# Substitutions in a nanobody against a PadR regulator

The target was a bacterial transcription regulator, a PadR N-terminal domain-containing protein.

Target sequence: MAISKELIRGHTDTIILNILSQGDSYGYQVSKSIRLLSHQQYELNEATLYTAFRRLEKGGAIASYWGDETQGARRKYYKITTSGQQQLTTALQEWEFAKDVISQLITGNMHEGVSL

Starting nanobody, numbered sequentially along the chain: EVQLLESGGGEVQPGGSLRLSCAASGFTLGTVQMSWYRQAPGKQREWVSTIKSDGGTLYAESVKGRFTISRDNAKNTLYLQMSSLRAEDTAVYYCAAVIMTYDPYNPRIFPLEEYWGQGTLVTVKP

In silico complex, binder last:
């Protein structure tokens, strides 16, 4: 069973920033990390990933650089910036608050204080 | 060298119980995400259960309440306690580890890699 794309869609940027905060990476490795960390329950396709990279780079949250591979094509790596780390910190705080609120709204019982 | 070795599989009657073990070497099991997967004949490998490095556990809906994942960090061993076994639980069971590694060519990269055992067969008979 795979997680709903609609449930995870708003979190793509935060997921990418969290991965990059733990070390630089590149497209294939970011996708692989998402798949492995989700125990194979979520896979972010390459097109969606690179669209998010472009958005995050334009916004200054990540920066790219070319590797110095001596054979074959050079690889484009990504790193989190100071602005990106701030964005991640804010998003993680908001996520902690949102977990409880969303859970209560979806599964909470409006009659919790009523004796039956 | 990272190695994972499953054991404890065998033949069991419906409603029976088995405990699977996965002995790990080459890394500290308690510091990484560990999972059990299974593959029935002719089917895709499916996720069964995960224990996170912080001890939190997750289960596939098909096994909730019947299977328990655990670990013994002193023995560097992962367990899957299976009870109330059914015919659909018949499969080869694999343990897997997700380990952060080191890239010798770019030290700012810490790739995640997944390592698998060879599997142990569980057969639930009528």
């Amino acid at each position: 069973m795979a997680i709903s794309k609609e449930l995870i869609r708003g979190h793509t940027d935060t997921i990418i920033l969290n991965i990059l905060s733990q070390g630089d990476s590149y497209g294939y490795q970011v996708s692989k990390s998402i798949r492995l960390l989700s125990h194979q329950q979520y896979e972010l396709n390459e097109a969606t990933l690179y669209t998010a990279f472009r958005r995050l780079e334009k916004g200054g949250a990540i920066a790219s650089y070319w590797g110095d591979e001596t054979q074959g094509a050079r690889r484009k790596y990504y790193k989190i910036t100071t602005s990106g780390q701030q964005q991640l910190t804010t998003a993680l705080q908001e996520w902690e608050f949102a977990k409880d609120v969303i859970s209560q709204l979806i599964t909470g019982n409006m009659h919790e204080g009523v004796s039956l | 060298e990272v190695q994972l070795l499953e054991s404890g599989g065998g033949e069991v009657q419906p409603g029976g119980s088995l405990r699977l073990s996965c002995a790990a070497s080459g890394f500290t099991l308690g510091t990484v995400q560990m999972s059990w997967y299974r593959q029935a004949p002719g089917k895709q490998r499916e996720w069964v259960s995960t224990i996170k490095s912080d001890g939190g556990t997750l289960y596939a809906e098909s096994v909730k309440g019947r299977f328990t994942i655990s670990r013994d960090n002193a023995k560097n061993t992962l367990y899957l306690q299976m009870s109330s076994l059914r015919a659909e639980d018949t499969a080869v069971y694999y343990c897997a580890a997700v380990i952060m590694t080191y890239d010798p060519y770019n030290p700012r990269i810490f790739p995640l890699e997944e390592y698998w055992g060879q599997g142990t067969l569980v057969t639930v008979k009528p």

All structures and changes in binding described here were predicted by computation, and none was measured.

## Design 1: Val98 to Tyr, Asn106 to Thr

Both substitutions lay in CDR3, the nanobody's third binding loop. Val98 had rested against target Leu36, and Asn106 had hydrogen-bonded to target Tyr65. Predicted affinity fell sharply, and the starting sequence remained the running best.

The variant could not be placed reliably on the target. The much larger tyrosine may have crowded the helix bearing Leu36, but its effect could not be separated from that of Thr106.

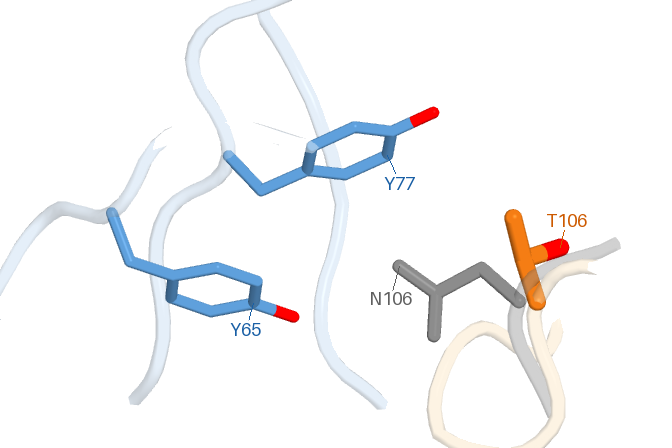
Asn106 to Thr near target Tyr65 and Tyr77, with the old side chain gray, the new one orange and target residues blue. These views use one predicted model apiece and draw its polar contacts as dashes; a bond that most other predictions lack is treated as absent in the text.

## Design 2: Arg108 to Ile, Glu113 to Met

Two charged CDR3 residues became hydrophobic. Arg108 had held target Asp24 through a salt bridge and a backbone hydrogen bond, and had also bonded to target Tyr65. Glu113 had paired with target Lys32. Predicted binding was far weaker.

No dependable complex emerged. Neither new side chain can form a salt bridge, so the pair probably left charges on the target without partners.

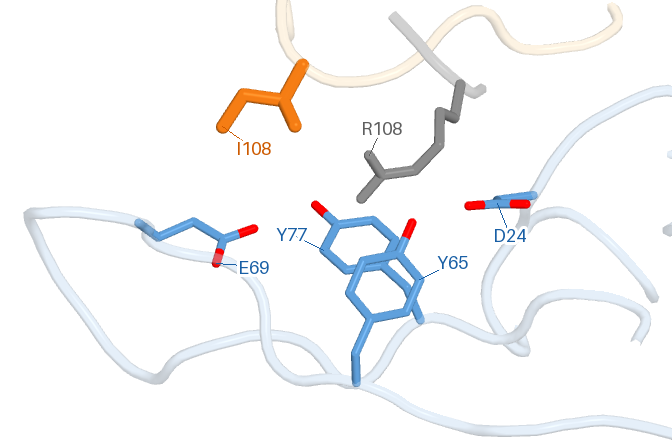
Arg108 to Ile, overlaid on the earlier complex, with target Asp24, Tyr65, Glu69 and Tyr77.

## Design 3: Arg108 to Lys, Pro111 to Gly

Lysine kept the positive charge beside target Asp24, while glycine replaced a CDR3 proline that had only grazed target Gln29. Predicted affinity was essentially unchanged, and neither substitution was kept.

Lys108 retained the backbone bond to Asp24 but lost the salt bridge and the contacts with target Tyr65. Binder Phe110 gained its own backbone bond to Asp24 and settled against target Ile19 and Gln22. These gains, perhaps allowed by a more flexible loop, may have offset the losses.

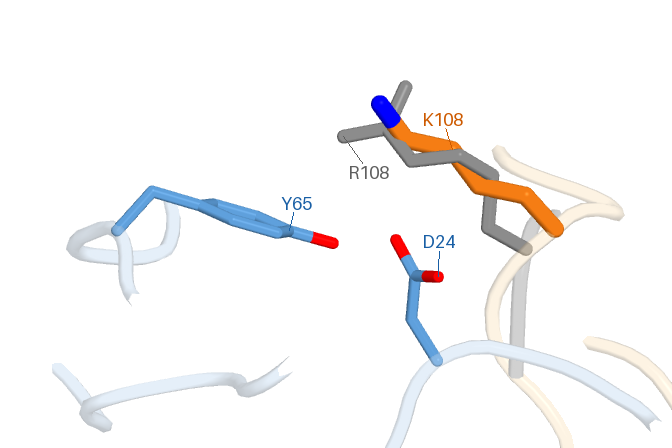
Arg108 to Lys beside target Asp24 and Tyr65.

## Design 4: Gln33 to Trp, Phe110 to Ala

Gln33, in CDR1, had hydrogen-bonded to the backbone of target Leu36. Phe110, in CDR3, had lightly brushed target Gln22, Gly23 and Asp24. The predicted effect was strongly negative.

Trp33 lay against target Leu37 and His39 without making the glutamine's bond, and framework Tyr37 lost its bond to the His39 backbone. Ala110 made only marginal contact. The bulky indole may have disrupted the polar contacts, although removing the phenyl ring could also have been costly.

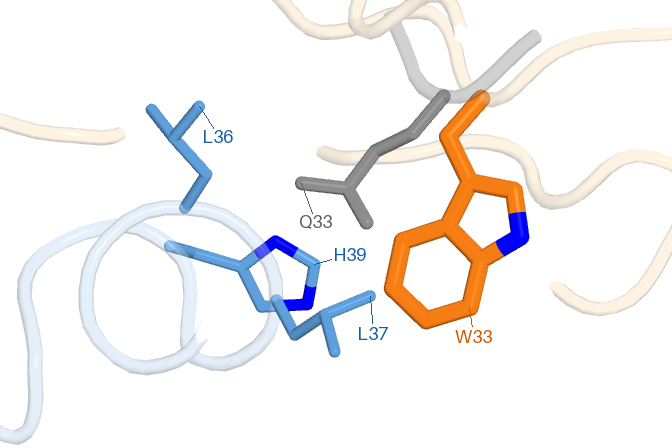
Gln33 to Trp with target Leu36, Leu37 and His39.

## Design 5: Asn106 to Gly, Phe110 to Leu

This CDR3 pair removed the amide that had bonded to target Tyr65 and the ring that had skimmed target Gln22 to Asp24. By the model, the design was much less likely to bind.

Its position on the target was too uncertain for contacts to be read. A loosened loop and the missing ring were both possible causes.

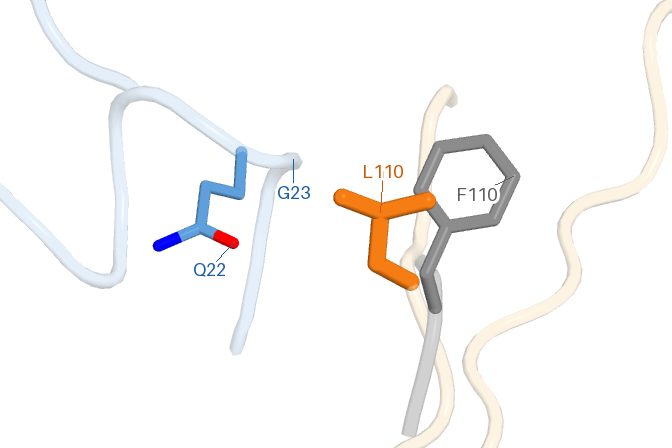
Phe110 to Leu near target Gln22 and Gly23.

## Design 6: Ile109 to Arg, Phe110 to Asn

Adjacent hydrophobic residues in CDR3 became polar. Ile109 had lain against target Asp24, Tyr26 and Tyr77, with Phe110 at the fringe of target Gln22 to Asp24. Predicted affinity decreased greatly.

The model found no convincing arrangement of the two proteins. The loop may have lost too much nonpolar surface to seat itself.

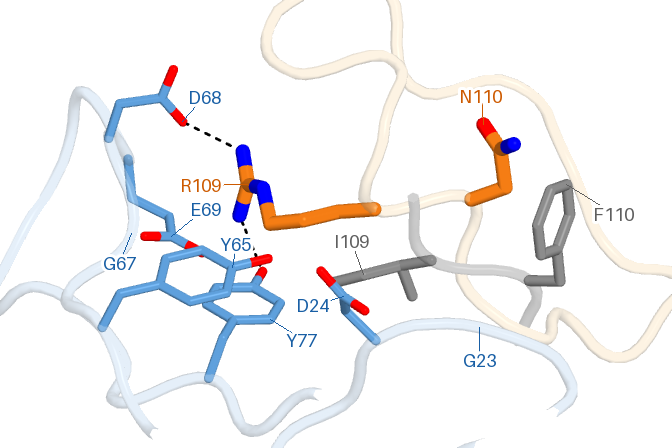
Ile109 to Arg and Phe110 to Asn, with target residues including Gly23, Asp24, Tyr65 and Tyr77.

## Design 7: Ile109 to Arg

Arginine was next introduced alone, replacing the isoleucine that had touched target Asp24, Tyr26 and Tyr77. Predicted binding was again far weaker than for the running best.

Arg109 found no lasting partner, and the nanobody shifted. Binder Tyr37, Arg108 and Glu114 lost their hydrogen bonds to target His39, Tyr65 and Gln40, respectively. In this sequence, the long charged chain apparently could not replace the isoleucine's packing.

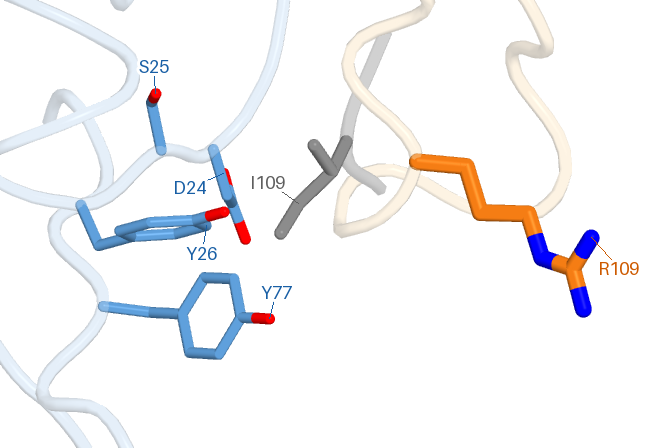
Ile109 to Arg with target Asp24, Ser25, Tyr26 and Tyr77.

## Design 8: Tyr102 to Arg

Tyr102, in CDR3, had made no persistent contact with the target. With arginine in its place, predicted affinity stayed about level, and the substitution was not adopted.

Arg102 likewise had no regular partner, which probably explains the tolerance. Binder Arg108 lost its hydrogen bond to target Tyr65 at no evident cost.

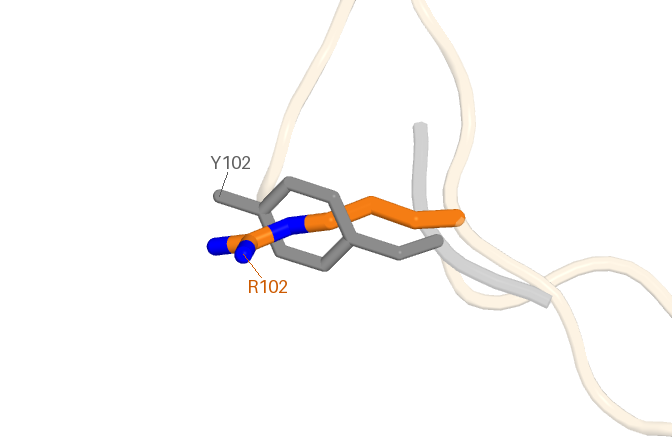
Tyr102 to Arg, with no target residue near enough to be drawn.

## Design 9: Arg108 to Leu, Leu112 to Gln

In CDR3, Arg108 had engaged target Asp24 and Tyr65, while Leu112 had sat against Ser33 and Leu37 on a target helix. The predicted effect was large and negative.

No trustworthy binding geometry was obtained. A plausible reading is a double mismatch, with a hydrocarbon facing an acid and an amide facing a partly nonpolar patch, but neither substitution was tested alone.

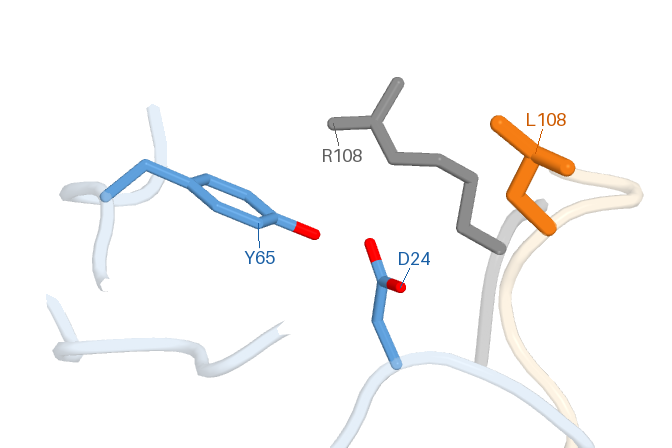
Arg108 to Leu, superimposed on the earlier complex, with target Asp24 and Tyr65.

## Design 10: Pro111 to Glu

Glutamate replaced the CDR3 proline that had scarcely reached target Gln29. Predicted affinity rose, and this design became the running best.

Glu111 hydrogen-bonded to target Tyr26 and pressed against Gln29. Binder Phe110 gained packing with target Gln22 and Asp24 and a backbone bond to the latter, while binder Ile109 left Tyr26. Glycine had accompanied a similar rearrangement in design 3, so removing proline may have freed the loop, with glutamate adding a polar contact of its own.

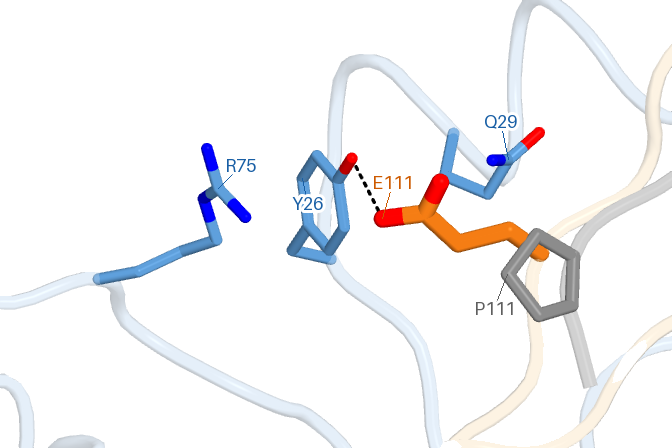
Pro111 to Glu with target Tyr26, Gln29 and Arg75.

## Design 11: Val32 to Ile, Thr101 to His

Neither Val32 in CDR1 nor Thr101 in CDR3 had consistently touched the target. Predicted binding was stronger, and both substitutions joined Glu111 in the running best.

The new residues also stayed clear of the target, so direct contacts did not explain the gain. An effect on loop shape was possible.

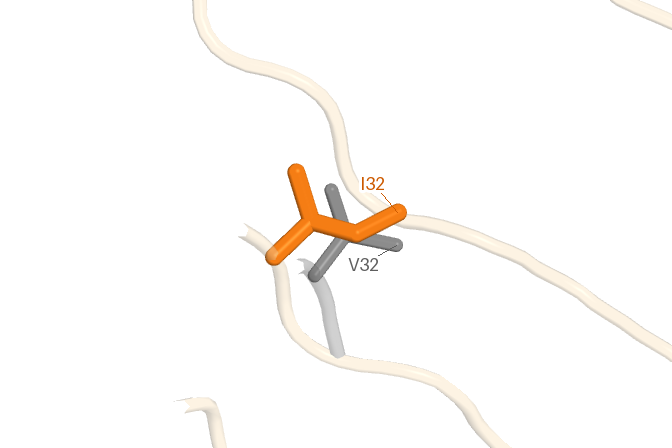
Val32 to Ile, with no target residue within drawing range.

## Design 12: Leu58 to Ile, Phe110 to Leu

Leu58, in CDR2, had made only glancing contact with target His39. Binder Phe110 by now covered target Ile19 and the stretch from Gln22 to Ser25. Predicted affinity fell steeply.

Ile58 remained peripheral. Leu110 kept the backbone bond to target Asp24 but packed only against Gln22 and Gly23, and binder Glu111 lost its hold on target Tyr26. The reduced coverage made position 110 the likelier cause, although the pair did not isolate it.

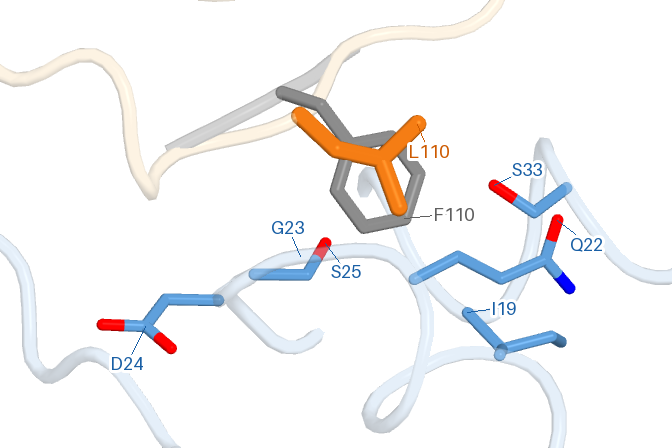
Phe110 to Leu with target Ile19, Gln22 through Ser25, and Ser33.

## Design 13: Phe110 to His

A smaller, more polar ring replaced the CDR3 phenyl group spanning target Ile19 and Gln22 to Ser25. The model rated this design far less likely to bind.

His110 hydrogen-bonded to the Gln22 backbone but gave up Ile19, Asp24 and Ser25. Binder Tyr102 and Glu111 lost their bonds to target Gln22 and Tyr26, and renewed contacts by binder Arg108 did not compensate. The site appeared to need a broad nonpolar ring.

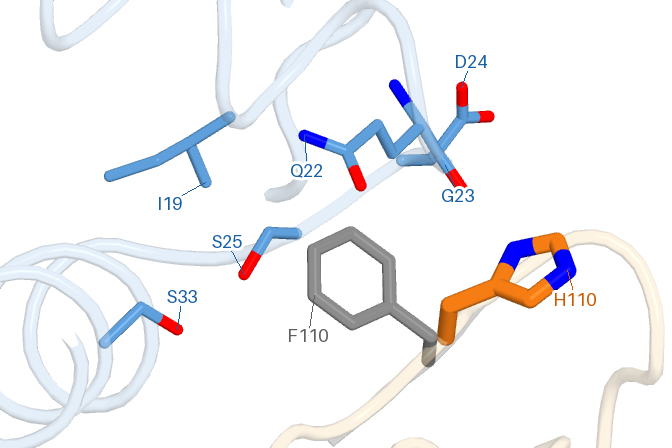
Phe110 to His with target Ile19, Gln22 through Ser25, and Ser33.

## Design 14: Leu112 to Phe

Leu112, in CDR3, had fitted against target Ser33 and Leu37 while its backbone bonded to target Gln29. With phenylalanine, predicted affinity decreased markedly.

Phe112 kept Ser33 but lost Leu37, and its backbone bonded to target Lys32 instead. Binder Gln33 also lost its bond to target Leu36. The rigid ring probably fitted this helix less closely than the branched leucine.

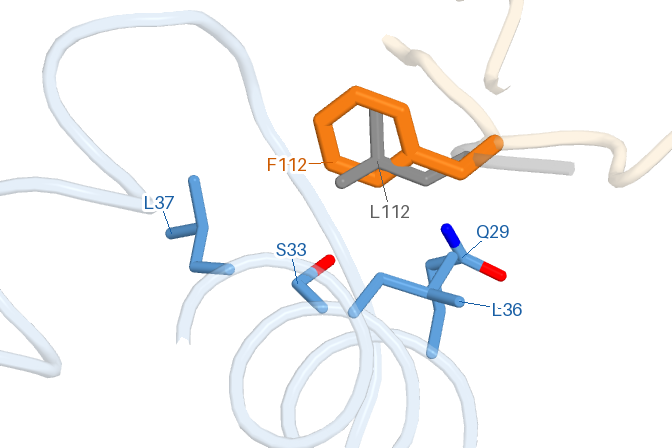
Leu112 to Phe with target Gln29, Ser33, Leu36 and Leu37.

## Design 15: Thr50 to Asn, Val98 to Tyr

Thr50, in CDR2, had touched target His39, and Val98, in CDR3, had touched target Leu36. The predicted effect was negative, and the running best stood.

Asn50 lost contact with the target. Tyr98 still met Leu36, but binder Gln33 and Glu114 lost their hydrogen bonds to target Leu36 and Gln40. Crowding by tyrosine would fit design 1 as well, though a second substitution was present each time.

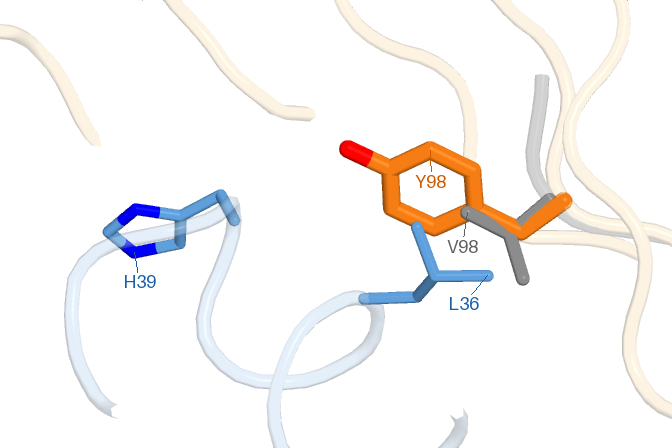
Val98 to Tyr beside target Leu36 and His39.

## Design 16: Tyr102 to Arg, Ile109 to Arg

Two CDR3 substitutions returned together. In the running best, Tyr102 had bonded to the backbone of target Gln22, and Ile109 had packed only against target Tyr77. Predicted affinity increased, and both arginines were carried forward.

Arg102 preserved the Gln22 bond. Arg109 kept Tyr77 and added a hydrogen bond to target Tyr65. Binder Glu111 gained a salt bridge with target Arg75, and binder Leu112 reached target Leu36.

The contrast with design 7 suggested that context mattered: in the rearranged loop, isoleucine had less packing to lose. A contribution from Arg102 could not be excluded.

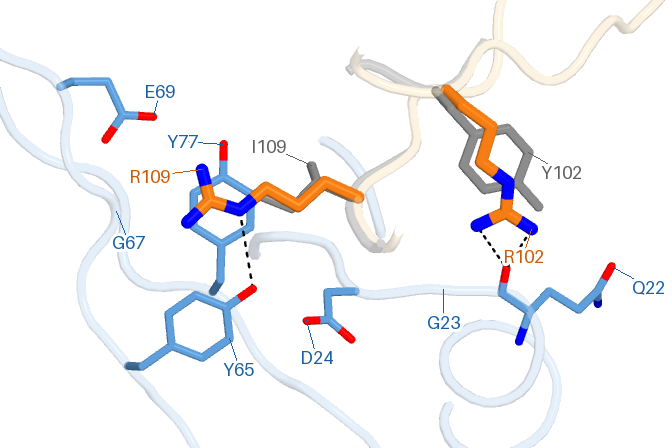
Ile109 to Arg and Tyr102 to Arg, with target residues including Gln22, Asp24, Tyr65 and Tyr77.

## Design 17: Lys52 to Arg

Lys52, in CDR2, had no stable partner on the target. Exchanging it for arginine left predicted binding much the same, so lysine was retained.

Arg52 did not engage the target either, and conserving the charge at such a position presumably altered little.

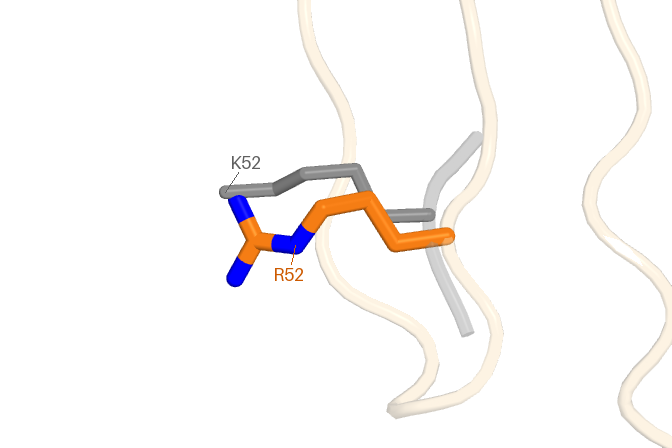
Lys52 to Arg, with no target residue close enough to show.

## Design 18: Arg109 to Gln

A neutral amide replaced the CDR3 arginine that had bonded to target Tyr65 and leaned on target Tyr77. The predicted effect was roughly neutral, and the running best kept arginine.

Gln109 reproduced both contacts, suggesting that reach and hydrogen bonding mattered more here than positive charge.

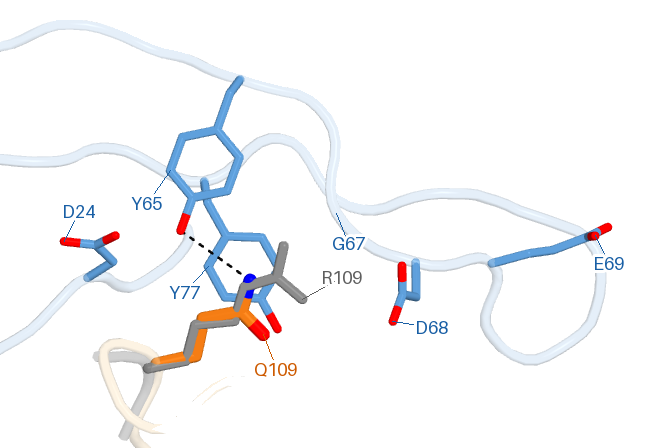
Arg109 to Gln, with target residues including Asp24, Tyr65, Glu69 and Tyr77.

## The final design and what the target favors

Design 16 was the best overall, with far stronger predicted binding than the start. It carried Val32 to Ile, Thr101 to His, Tyr102 to Arg, Ile109 to Arg and Pro111 to Glu.

Final sequence: EVQLLESGGGEVQPGGSLRLSCAASGFTLGTIQMSWYRQAPGKQREWVSTIKSDGGTLYAESVKGRFTISRDNAKNTLYLQMSSLRAEDTAVYYCAAVIMHRDPYNPRRFELEEYWGQGTLVTVKP

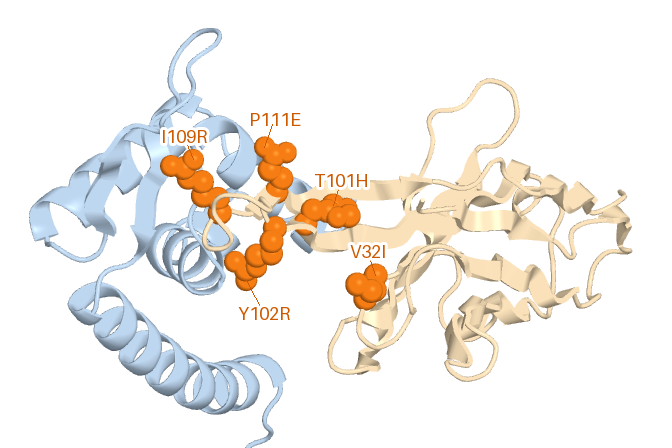
The whole final complex, with the target pale blue, the binder pale orange and side chains that differ from the start as orange spheres.

The predictions favored an interface carried mainly by binder residues 108 to 114. Arg108 and Phe110 both made backbone bonds to target Asp24, and the phenyl ring covered the surrounding loop. Position 108 was best kept basic, although it was only varied in pairs. Glutamate suited position 111, facing target Tyr26 and Arg75. In the final background, either arginine or glutamine served at 109, beside target Tyr65 and Tyr77.

Against the target helix bearing Leu36 and Leu37, the predictions favored the binder's aliphatic Val98 and Leu112. Polar links surrounded them, from binder Gln33, Tyr37, Glu113 and Glu114 to target Leu36, His39, Lys32 and Gln40, respectively, while framework Trp47 lay against target His39 and Gln41.

The predictions disfavored smaller or more polar residues at binder position 110 and phenylalanine at 112. Paired substitutions also argued, less directly, against large rings at 33 and 98, glutamine at 112, replacing Asn106, and removing the charges at 108 and 113.